The target is an OmpA family protein from Myroides, and the sequence used here may be just one domain of it. The binding site combines a helical stretch with neighbouring loops, offering a mix of aromatic, polar and positively charged side chains.

Target sequence: MKNIYFLVLGLSLLGTQQFYAQSIRGTFYNKENNQVITEGRVSFYNDKGQKVIDMLVDQEGNFEINSKNIDKVQKIVGTAEGYNSAEVVVNNILDDLEVNFNLTKEIGYPRKSQEIGGQGTTLSAATAKSMLPFFIQYDFNSSYFNDDNRAAADQLLRYMQKNTTQAVVIRSYVETRNNAQYNTWMGERRAQRVIDYLVEQGVSPSRLIKDVVHLSQNAKNREGSTGTAKDFRRCDFFIQ

The starting design is a 70-residue minibinder: DDDDEDEEIFRFLQRVRRRLREGMLTRPQRLEYLDFIRYLLAEADSGRASYSDRTLRMMHRVARLLERAI

Folding the sequences together gives this model.
């Protein structure tokens, strides 16, 4: 009985600290130039889809909240005018959480999911509403990590370490015009390098779903699109 | 169509060789192209892909040029 009492007491002390110290904080960045976004809005939702917290970022693009309702948060949505929105699904906030919103400027393609053609789309290929707020951007004809995109992969790693039951879809994009076989190989290679990195860091392969999306030519030719080839040289991350 | 795919790869290899001769490729780009050609050769060796003799010869030629430039 003494050993059981000692273990119970130790757990009580740890639980008390977590209950008292929990917060969610982060910063909004423009992903292309790493400038802070000072017009950001963060919305927090419970498991019934009700908004429980809504706030603007400060003049440095920062937000922080510590509320008694924080443990009921299931979804965090970052928005800013002229940027694609980003969503983070959280299942169990046990410690302080840092969520940085590295937002991309609004372009036509991620919002036009009906224009995405691909045989690799799975049931877990999520909508833009389920997209994590960070992504990997690649240089032209490159799948290699640099310092910036390794940092994004590390953000994903930390998310998956904190959310140990969450599976993630790793989506890359393939332009089907010109050099289609090379472009397909490059898209597969980009997604696979992210998967390989996460597995090397201890993430179970069963939690990682590769989704190589082939872009239709119509998506690139749409009127008013500012979608350059750079906008699709990336991996996006979706939860479900 | 296998003939269309073979011709596409042959033209791609010609473009890589031209850009390499003109000094238009960065070192990371040369590594990516070399790895792609090695992938194609592995697919051909395993029987998962079939290419003409001229395309296979061009793969080996461009791979050697890329290796020397690395």
């Amino acid at each position: 009985m003494k050993n059981i009492y000692f273990l119970v007491l130790g757990l009580s002390l740890l639980g008390t600290q977590q209950f008292y110290a929990q917060s969610i904080r982060g910063t909004f960045y423009n992903k292309e130039n790493n400038q802070v976004i000072t017009e950001g809005r963060v919305s927090f939702y419970n498991d019934k889809g009700q908004k429980v917290i809504d706030m603007l970022v400060d003049q440095e693009g920062n937000f922080e909240i510590n509320s008694k309702n924080i443990d009921k948060v299931q979804k965090i949505v970052g928005t800013a005018e002229g940027y694609n929105s980003a969503e983070v699904v959280v299942n169990n906030i046990l410690d302080d959480l840092e969520v940085n919103f590295n937002l991309t400027k609004e372009i036509g393609y991620p919002r036009k999911s009906q224009e995405i053609g691909g045989q690799g789309t799975t049931l877990s290929a999520a909508t833009a509403k389920s997209m994590l707020p960070f992504f990997i951007q690649y240089d032209f004809n490159s799948s290699y990590f640099n310092d910036d995109n390794r940092a994004a992969a590390d953000q994903l790693l930390r998310y998956m370490q904190k959310n140990t039951t969450q599976a993630v879809v790793i989506r890359s994009y393939v332009e089907t015009r010109n050099n289609a076989q090379y472009n397909t190989w490059m898209g597969e290679r980009r997604a696979q390098r992210v998967i390989d990195y996460l597995v090397e860091q201890g993430v179970s392969p069963s939690r990682l779903i590769k989704d190589v999306v082939h872009l239709s030519q119509n998506a690139k030719n749409r009127e008013g699109s500012t979608g350059t080839a750079k906008d699709f040289r990336r991996c996006d991350f979706f939860i479900q | 169509d296998d003939d269309d795919e073979d011709e596409e790869i042959f033209r791609f290899l010609q473009r890589v060789r031209r850009r390499l001769r003109e000094g238009m490729l960065t070192r990371p780009q040369r590594l990516e192209y070399l790895d792609f050609i090695r992938y194609l050769l592995a697919e051909a060796d395993s029987g998962r892909a079939s290419y003409s003799d001229r395309t296979l010869r061009m793969m080996h030629r461009v791979a050697r040029l890329l290796e020397r430039a690395i």

The target's helical stretch includes Q181, Y182, W185, M186 and R189, while its loops supply F140 through Y144 and N179. The binder meets them mainly with its first two helices. Each candidate mutates the best binder so far, called the baseline, and is compared with it. All structures and effects on binding come from a prediction model, so they are plausible guesses and not measurements.

We begin with Q29R, in the binder's second helix, where the glutamine only grazes the target's F140 and N141. The candidate ranks worse. The arginine does rest against N141, and binder E8 gains a hydrogen bond to the backbone of target Q181, but binder L31 loses contact with target Y144. That lost packing may outweigh the gains.

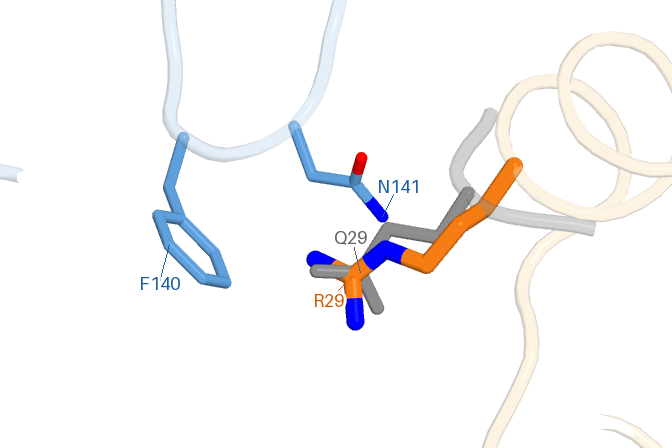
Q29R near target F140 and N141, with the old side chain in gray, the new one in orange and target residues in blue. Here and below, any dashes link polar atoms that lie close in one sampled model; a bond that most other predictions lack is treated as absent in the text.

L31M and F36L both alter the second helix. L31 lies against target Y144, and F36 nestles among target Q181, Y182 and W185. The modelled interface deteriorates sharply, leaving no reliable pose to inspect. Leucine probably cannot replace the broad ring of F36 between two aromatic neighbours, although the methionine could share the blame.

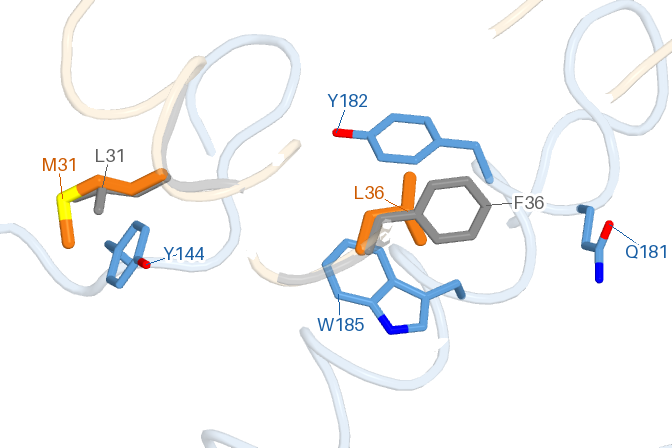
L31M and F36L overlaid on the baseline pose, with target Y144, Q181, Y182 and W185.

Next come E32D and Y33F, adjacent on the same helix. E32 hydrogen bonds to target S143, forms a salt bridge with R189 and touches S142, Y144 and M186. Y33 hydrogen bonds to target N141 and leans on Y182. The modelled interaction gets stronger, and both mutations enter the baseline.

In the shifted pose, D32 keeps the S143 bonds and the salt bridge, and packs against Y144, W185, M186 and R189. F33 has no hydroxyl to bond with, but touches target L94, N141 and Y182. Binder P28 now reaches target Y144, and Q29 bonds to the backbone of target F140. Two slightly smaller side chains may let the helix seat more snugly, though we cannot separate their contributions.

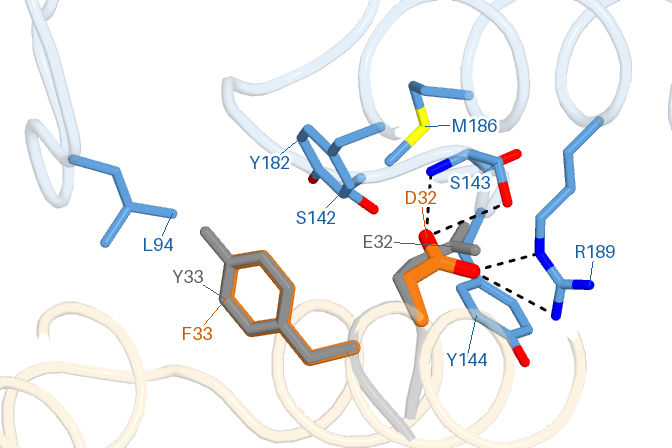
E32D and Y33F, with the old binder overlaid on the new pose, among target L94, S143, Y144, Y182, M186 and R189.

E43Q removes a charge from a second-helix position with no lasting target contact. The ranking is essentially unchanged, and the baseline stays. Although the pose shifts, the glutamine finds no steady partner either, which suggests this charge matters little.

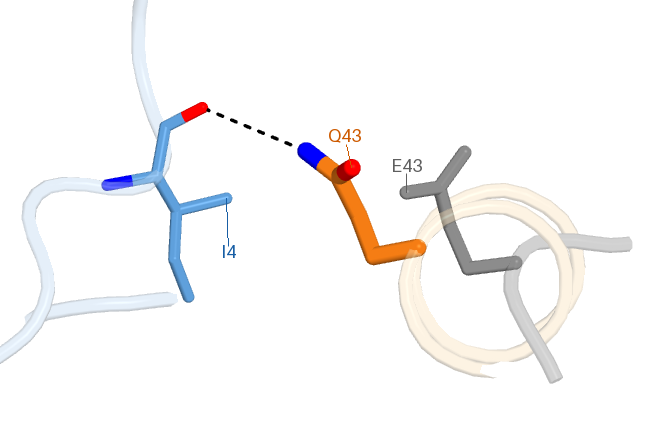
E43Q, shown with target I4.

In the first helix, E7G is paired with E8Q. E7 has no steady partner, whereas E8 touches target N179 and hydrogen bonds to its backbone. This time the modelled interaction gets weaker. The pose moves, and neither new residue holds on to the target. Losing the N179 contact may matter, but so may glycine, whose flexibility tends to destabilize helices.

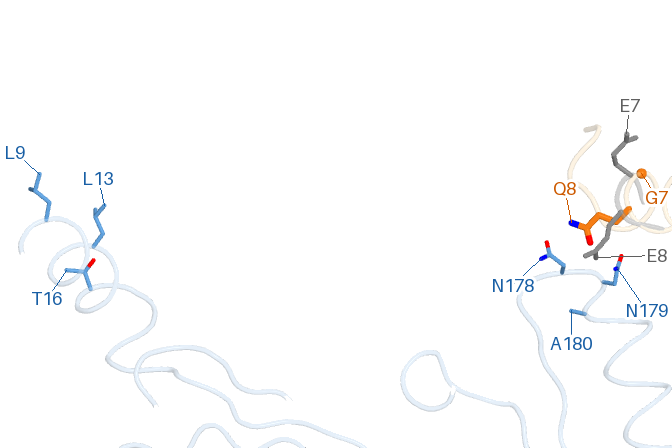
E7G and E8Q, with target residues including N178, N179 and A180.

Q29Y and L31H bring two rings into the second helix. In the baseline, Q29 bonds to the backbone of target F140 and rests on N141, while L31 covers target Y144. The pair ranks far worse, and the model cannot place the binder with confidence. Rigid rings might crowd the target's loop, but either mutation could be responsible.

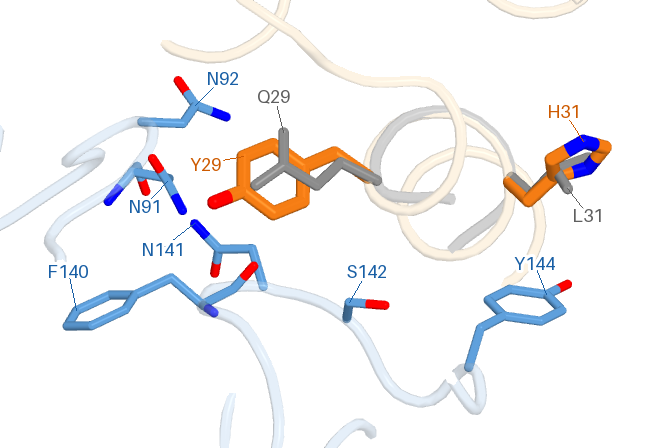
Q29Y and L31H overlaid on the baseline pose, near target F140, N141, S142 and Y144.

The following candidate combines R19K with D32L. R19, in the first helix, forms a salt bridge with target D71 and bonds to the backbone of I93. D32 links target S143 and R189. The modelled interaction becomes much weaker, with no dependable pose. Lysine retains a positive charge, whereas leucine can make neither the hydrogen bonds nor the salt bridge of aspartate. D32L is therefore the likelier cause, though it is not tested alone.

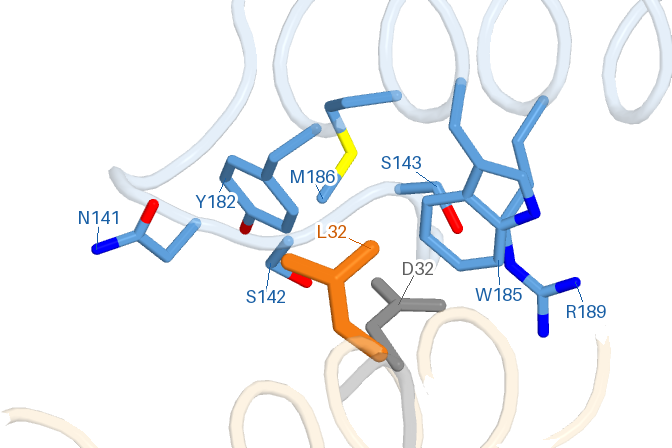
D32L overlaid on the baseline pose, with target S143, W185, M186 and R189.

L25Q changes a binder loop residue that makes no steady contact, and D35L replaces a second-helix aspartate that lies on target W185 and pairs with R189. The modelled interface deteriorates. Q25 stays unengaged, and L35 keeps only the W185 contact. As the pose shifts, binder D32 also loses its salt bridge to R189. Leaving that arginine without either acidic partner is a plausible cost.

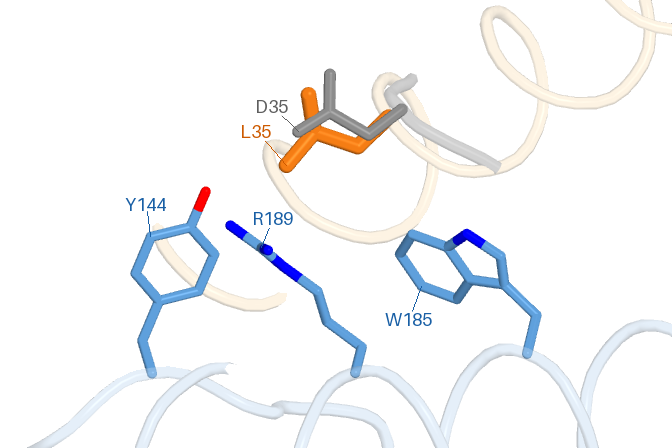
D35L beside target Y144, W185 and R189.

F36Y adds a single hydroxyl to the ring that sits among target Q181, Y182 and W185. The result ranks worse. The tyrosine still packs against Y182 and W185, and even bonds to the backbone of Y182, but it loses Q181. Packing also disappears between binder I9 and target Q181, and between binder D32 and target R189. Accommodating the hydroxyl seems to disturb the surrounding fit, so an extra hydrogen bond is not automatically a gain.

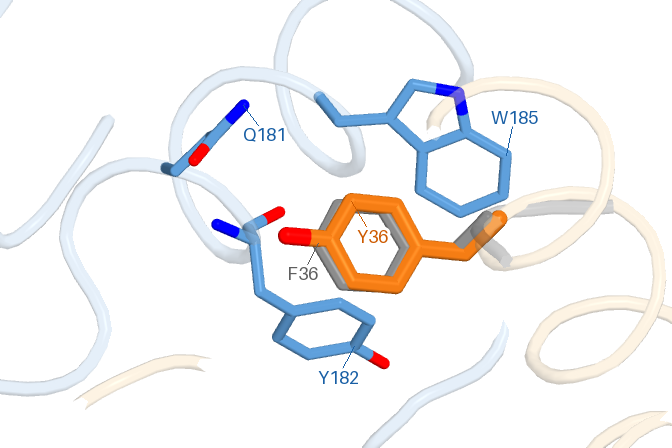
F36Y among target Q181, Y182 and W185.

With E8I and P28N, the residues replaced are the glutamate bonded to the backbone of target N179 and the second-helix proline touching target Y144. The modelled interaction holds about steady, and neither mutation is kept. I8 still touches N179 and N28 still touches Y144, although binder I9 slips off target Q181. The hydrogen bond from E8 thus looks dispensable, at least in this pairing.

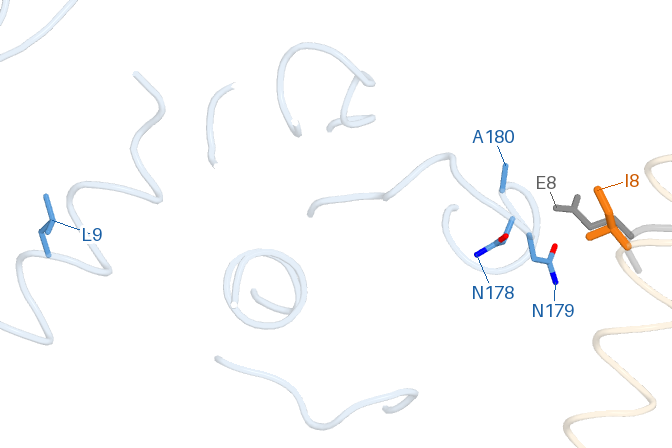
E8I near target N178, N179 and A180.

D4A removes a first-helix charge with no steady partner, while Y39L replaces a second-helix ring resting on target W185. The candidate ranks much worse. In the shifted pose, A4 remains unengaged and L39 still touches W185, so the contacts alone do not explain the drop. A leucine may cover the tryptophan less well than a tyrosine, but an effect of D4A cannot be excluded.

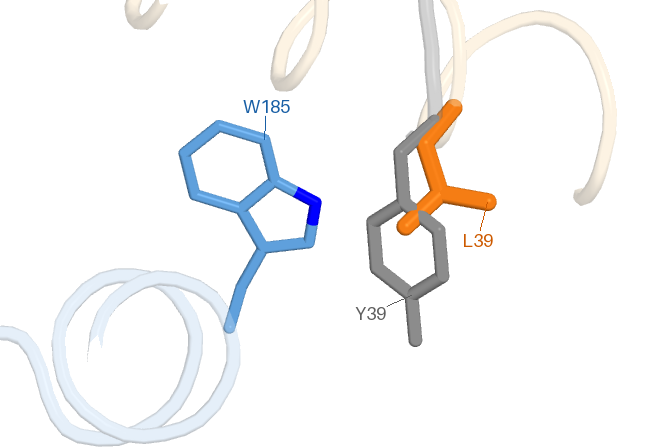
Y39L beside target W185.

F33I swaps the ring that touches target L94, N141 and Y182 for a branched aliphatic side chain. The modelled interface deteriorates severely. Isoleucine reaches only Y182. Elsewhere, binder D32 leaves target W185, binder Y51 loses its hydrogen bond to target Q181, and E8 switches its backbone bond from target N179 to Q181. This single mutation suggests that position 33 needs the reach and flat shape of a ring, beyond simple hydrophobicity.

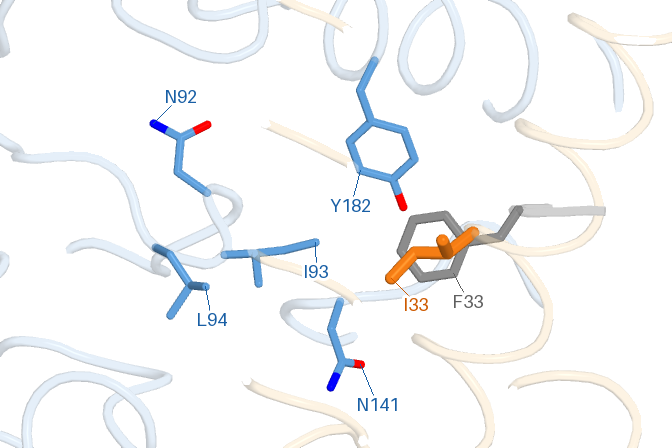
F33I with target residues including L94, N141 and Y182.

Back in the first helix, E8L accompanies R15T. E8 contacts target N179, while R15 bonds to N179 and the backbone of L94 and forms a salt bridge with target D95. Here the modelled interaction gets far weaker. The pose shifts, L8 only brushes N179, T15 has no steady partner, and binder I9 loses target Q181. Since isoleucine was tolerated at position 8, the loss of the long, charged arginine is the stronger suspect.

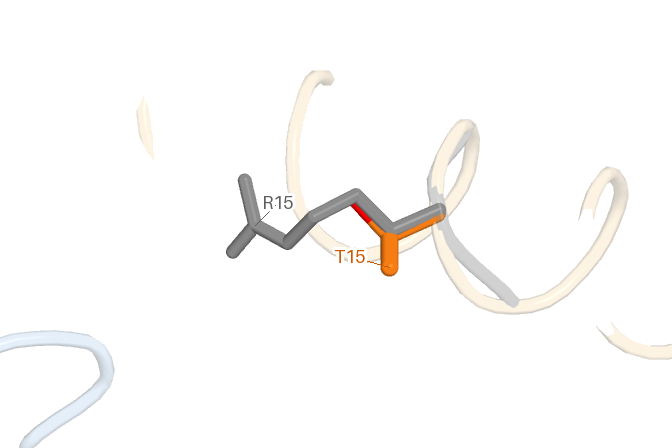
R15T, with the old binder overlaid on the new pose and no target residue close enough to draw.

I9Q puts a polar side chain where a first-helix isoleucine packs against target Q181. The modelled interface improves, and this candidate becomes the baseline. With a shift in pose, Q9 hydrogen bonds to both N179 and Q181 of the target. An amide can donate and accept hydrogen bonds, so it probably suits these two amide neighbours better than a hydrocarbon does.

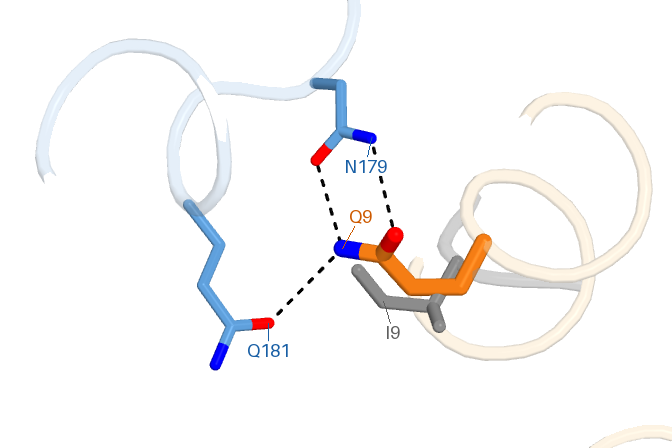
I9Q beside target N179 and Q181.

L31K introduces a charge at the leucine that lies against target Y144. It ranks about level with the baseline and is not adopted. Lysine preserves the Y144 contact, presumably through the hydrocarbon part of its side chain. Position 31 evidently need not be leucine, which makes F36L a somewhat likelier culprit in the earlier pairing with L31M.

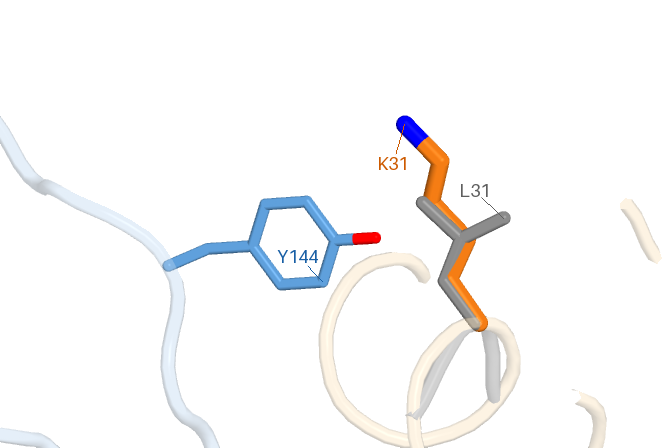
L31K next to target Y144, with the old binder overlaid on the new pose.

D32S and F36T shrink two residues on the second helix: the aspartate joining target S143 to R189, and the ring set against target Q181, Y182 and W185. The modelled interface deteriorates greatly, and the binder adopts a different pose. S32 bonds to target R193 instead, while T36 touches N141, Y182 and W185. Removing the charge and the ring together probably takes away what held the helix in register, though their shares are unknown.

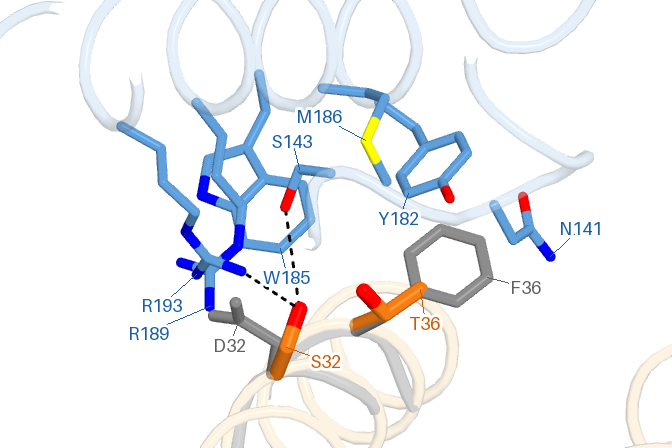
D32S and F36T, with the old binder overlaid on the new pose, among target S143, Y182, W185, R189 and R193.

Another candidate joins Q29H to F33I. Q29 bonds to the backbone of target F140 and touches N141, and F33 now packs against N141 and Y182. The combination ranks far worse. In a shifted pose, H29 keeps the backbone bond and touches F140, N141 and S142, and binder D32 gains a salt bridge to target R193. Yet I33 scarcely reaches Y182. Given how F33I fared alone, the missing ring is the likely cause.

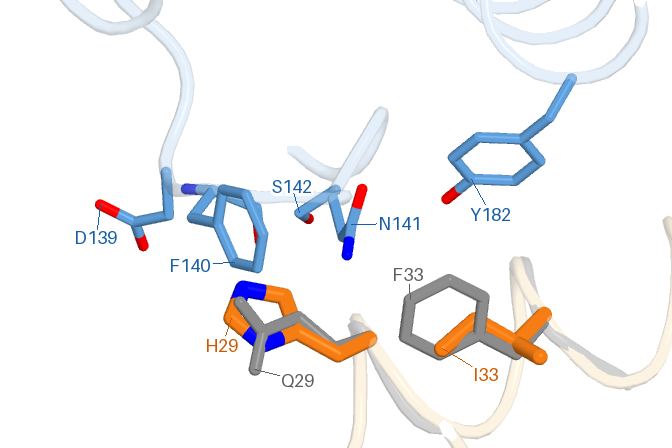
Q29H and F33I, with the old binder overlaid on the new pose, near target F140, N141, S142 and Y182.

D35N neutralizes the aspartate that lies on target W185 and forms a salt bridge with R189. The modelled interaction is about as strong as before, so the baseline stands. As the pose shifts, N35 keeps W185 and trades the salt bridge for a hydrogen bond to target Y144. Binder D32 stops packing against R189 but retains its own salt bridge, which it lost in the D35L candidate. One acidic partner for R189 may be enough if position 35 stays polar.

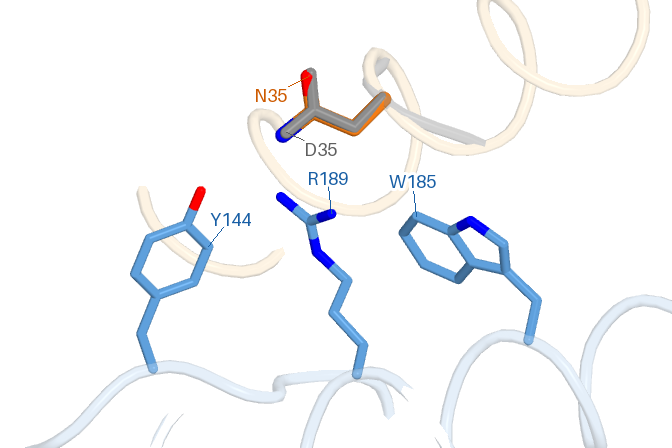
D35N near target Y144, W185 and R189, with the old binder overlaid on the new pose.

The best design overall carries I9Q, E32D and Y33F. It ranks far better than the start, and its interface is predicted with confidence.

Final sequence: DDDDEDEEQFRFLQRVRRRLREGMLTRPQRLDFLDFIRYLLAEADSGRASYSDRTLRMMHRVARLLERAI

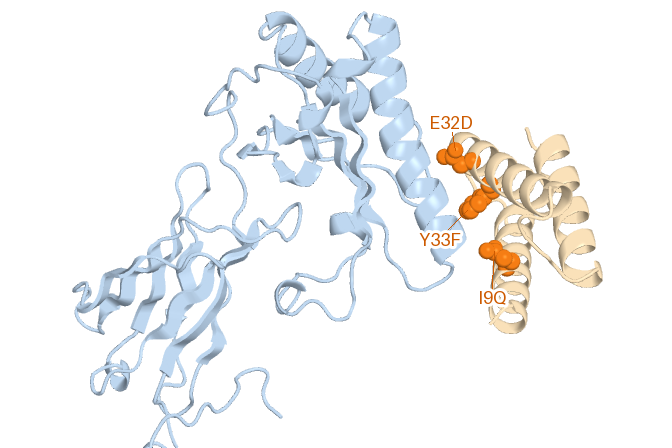
The final complex, with the target in pale blue, the binder in pale orange and the side chains that differ from the start as orange spheres.

For this target, the predictions favor a second helix that combines an acidic anchor with aromatic packing. Binder position 32 suits a short acid that bonds to target S143 and pairs with R189, supported by a small polar residue at 35. Phenylalanines at 33 and 36 cover the target's N141, Q181, Y182 and W185, with a tyrosine at 39 also resting on W185. On the first helix, glutamine at 9 matches the amides of target N179 and Q181. Arginine at 15 may be worth keeping, although it is not among the final design's steady contacts.

Binder positions 8, 28, 31 and 43 accept some substitutions without a predicted gain. The predictions disfavor isoleucine at 33, a hydroxyl on the ring at 36 and arginine at 29. Less certainly, because these mutations came in pairs, they also argue against removing the acid at 32, placing leucine at 35, or giving up the rings at 36 and 39.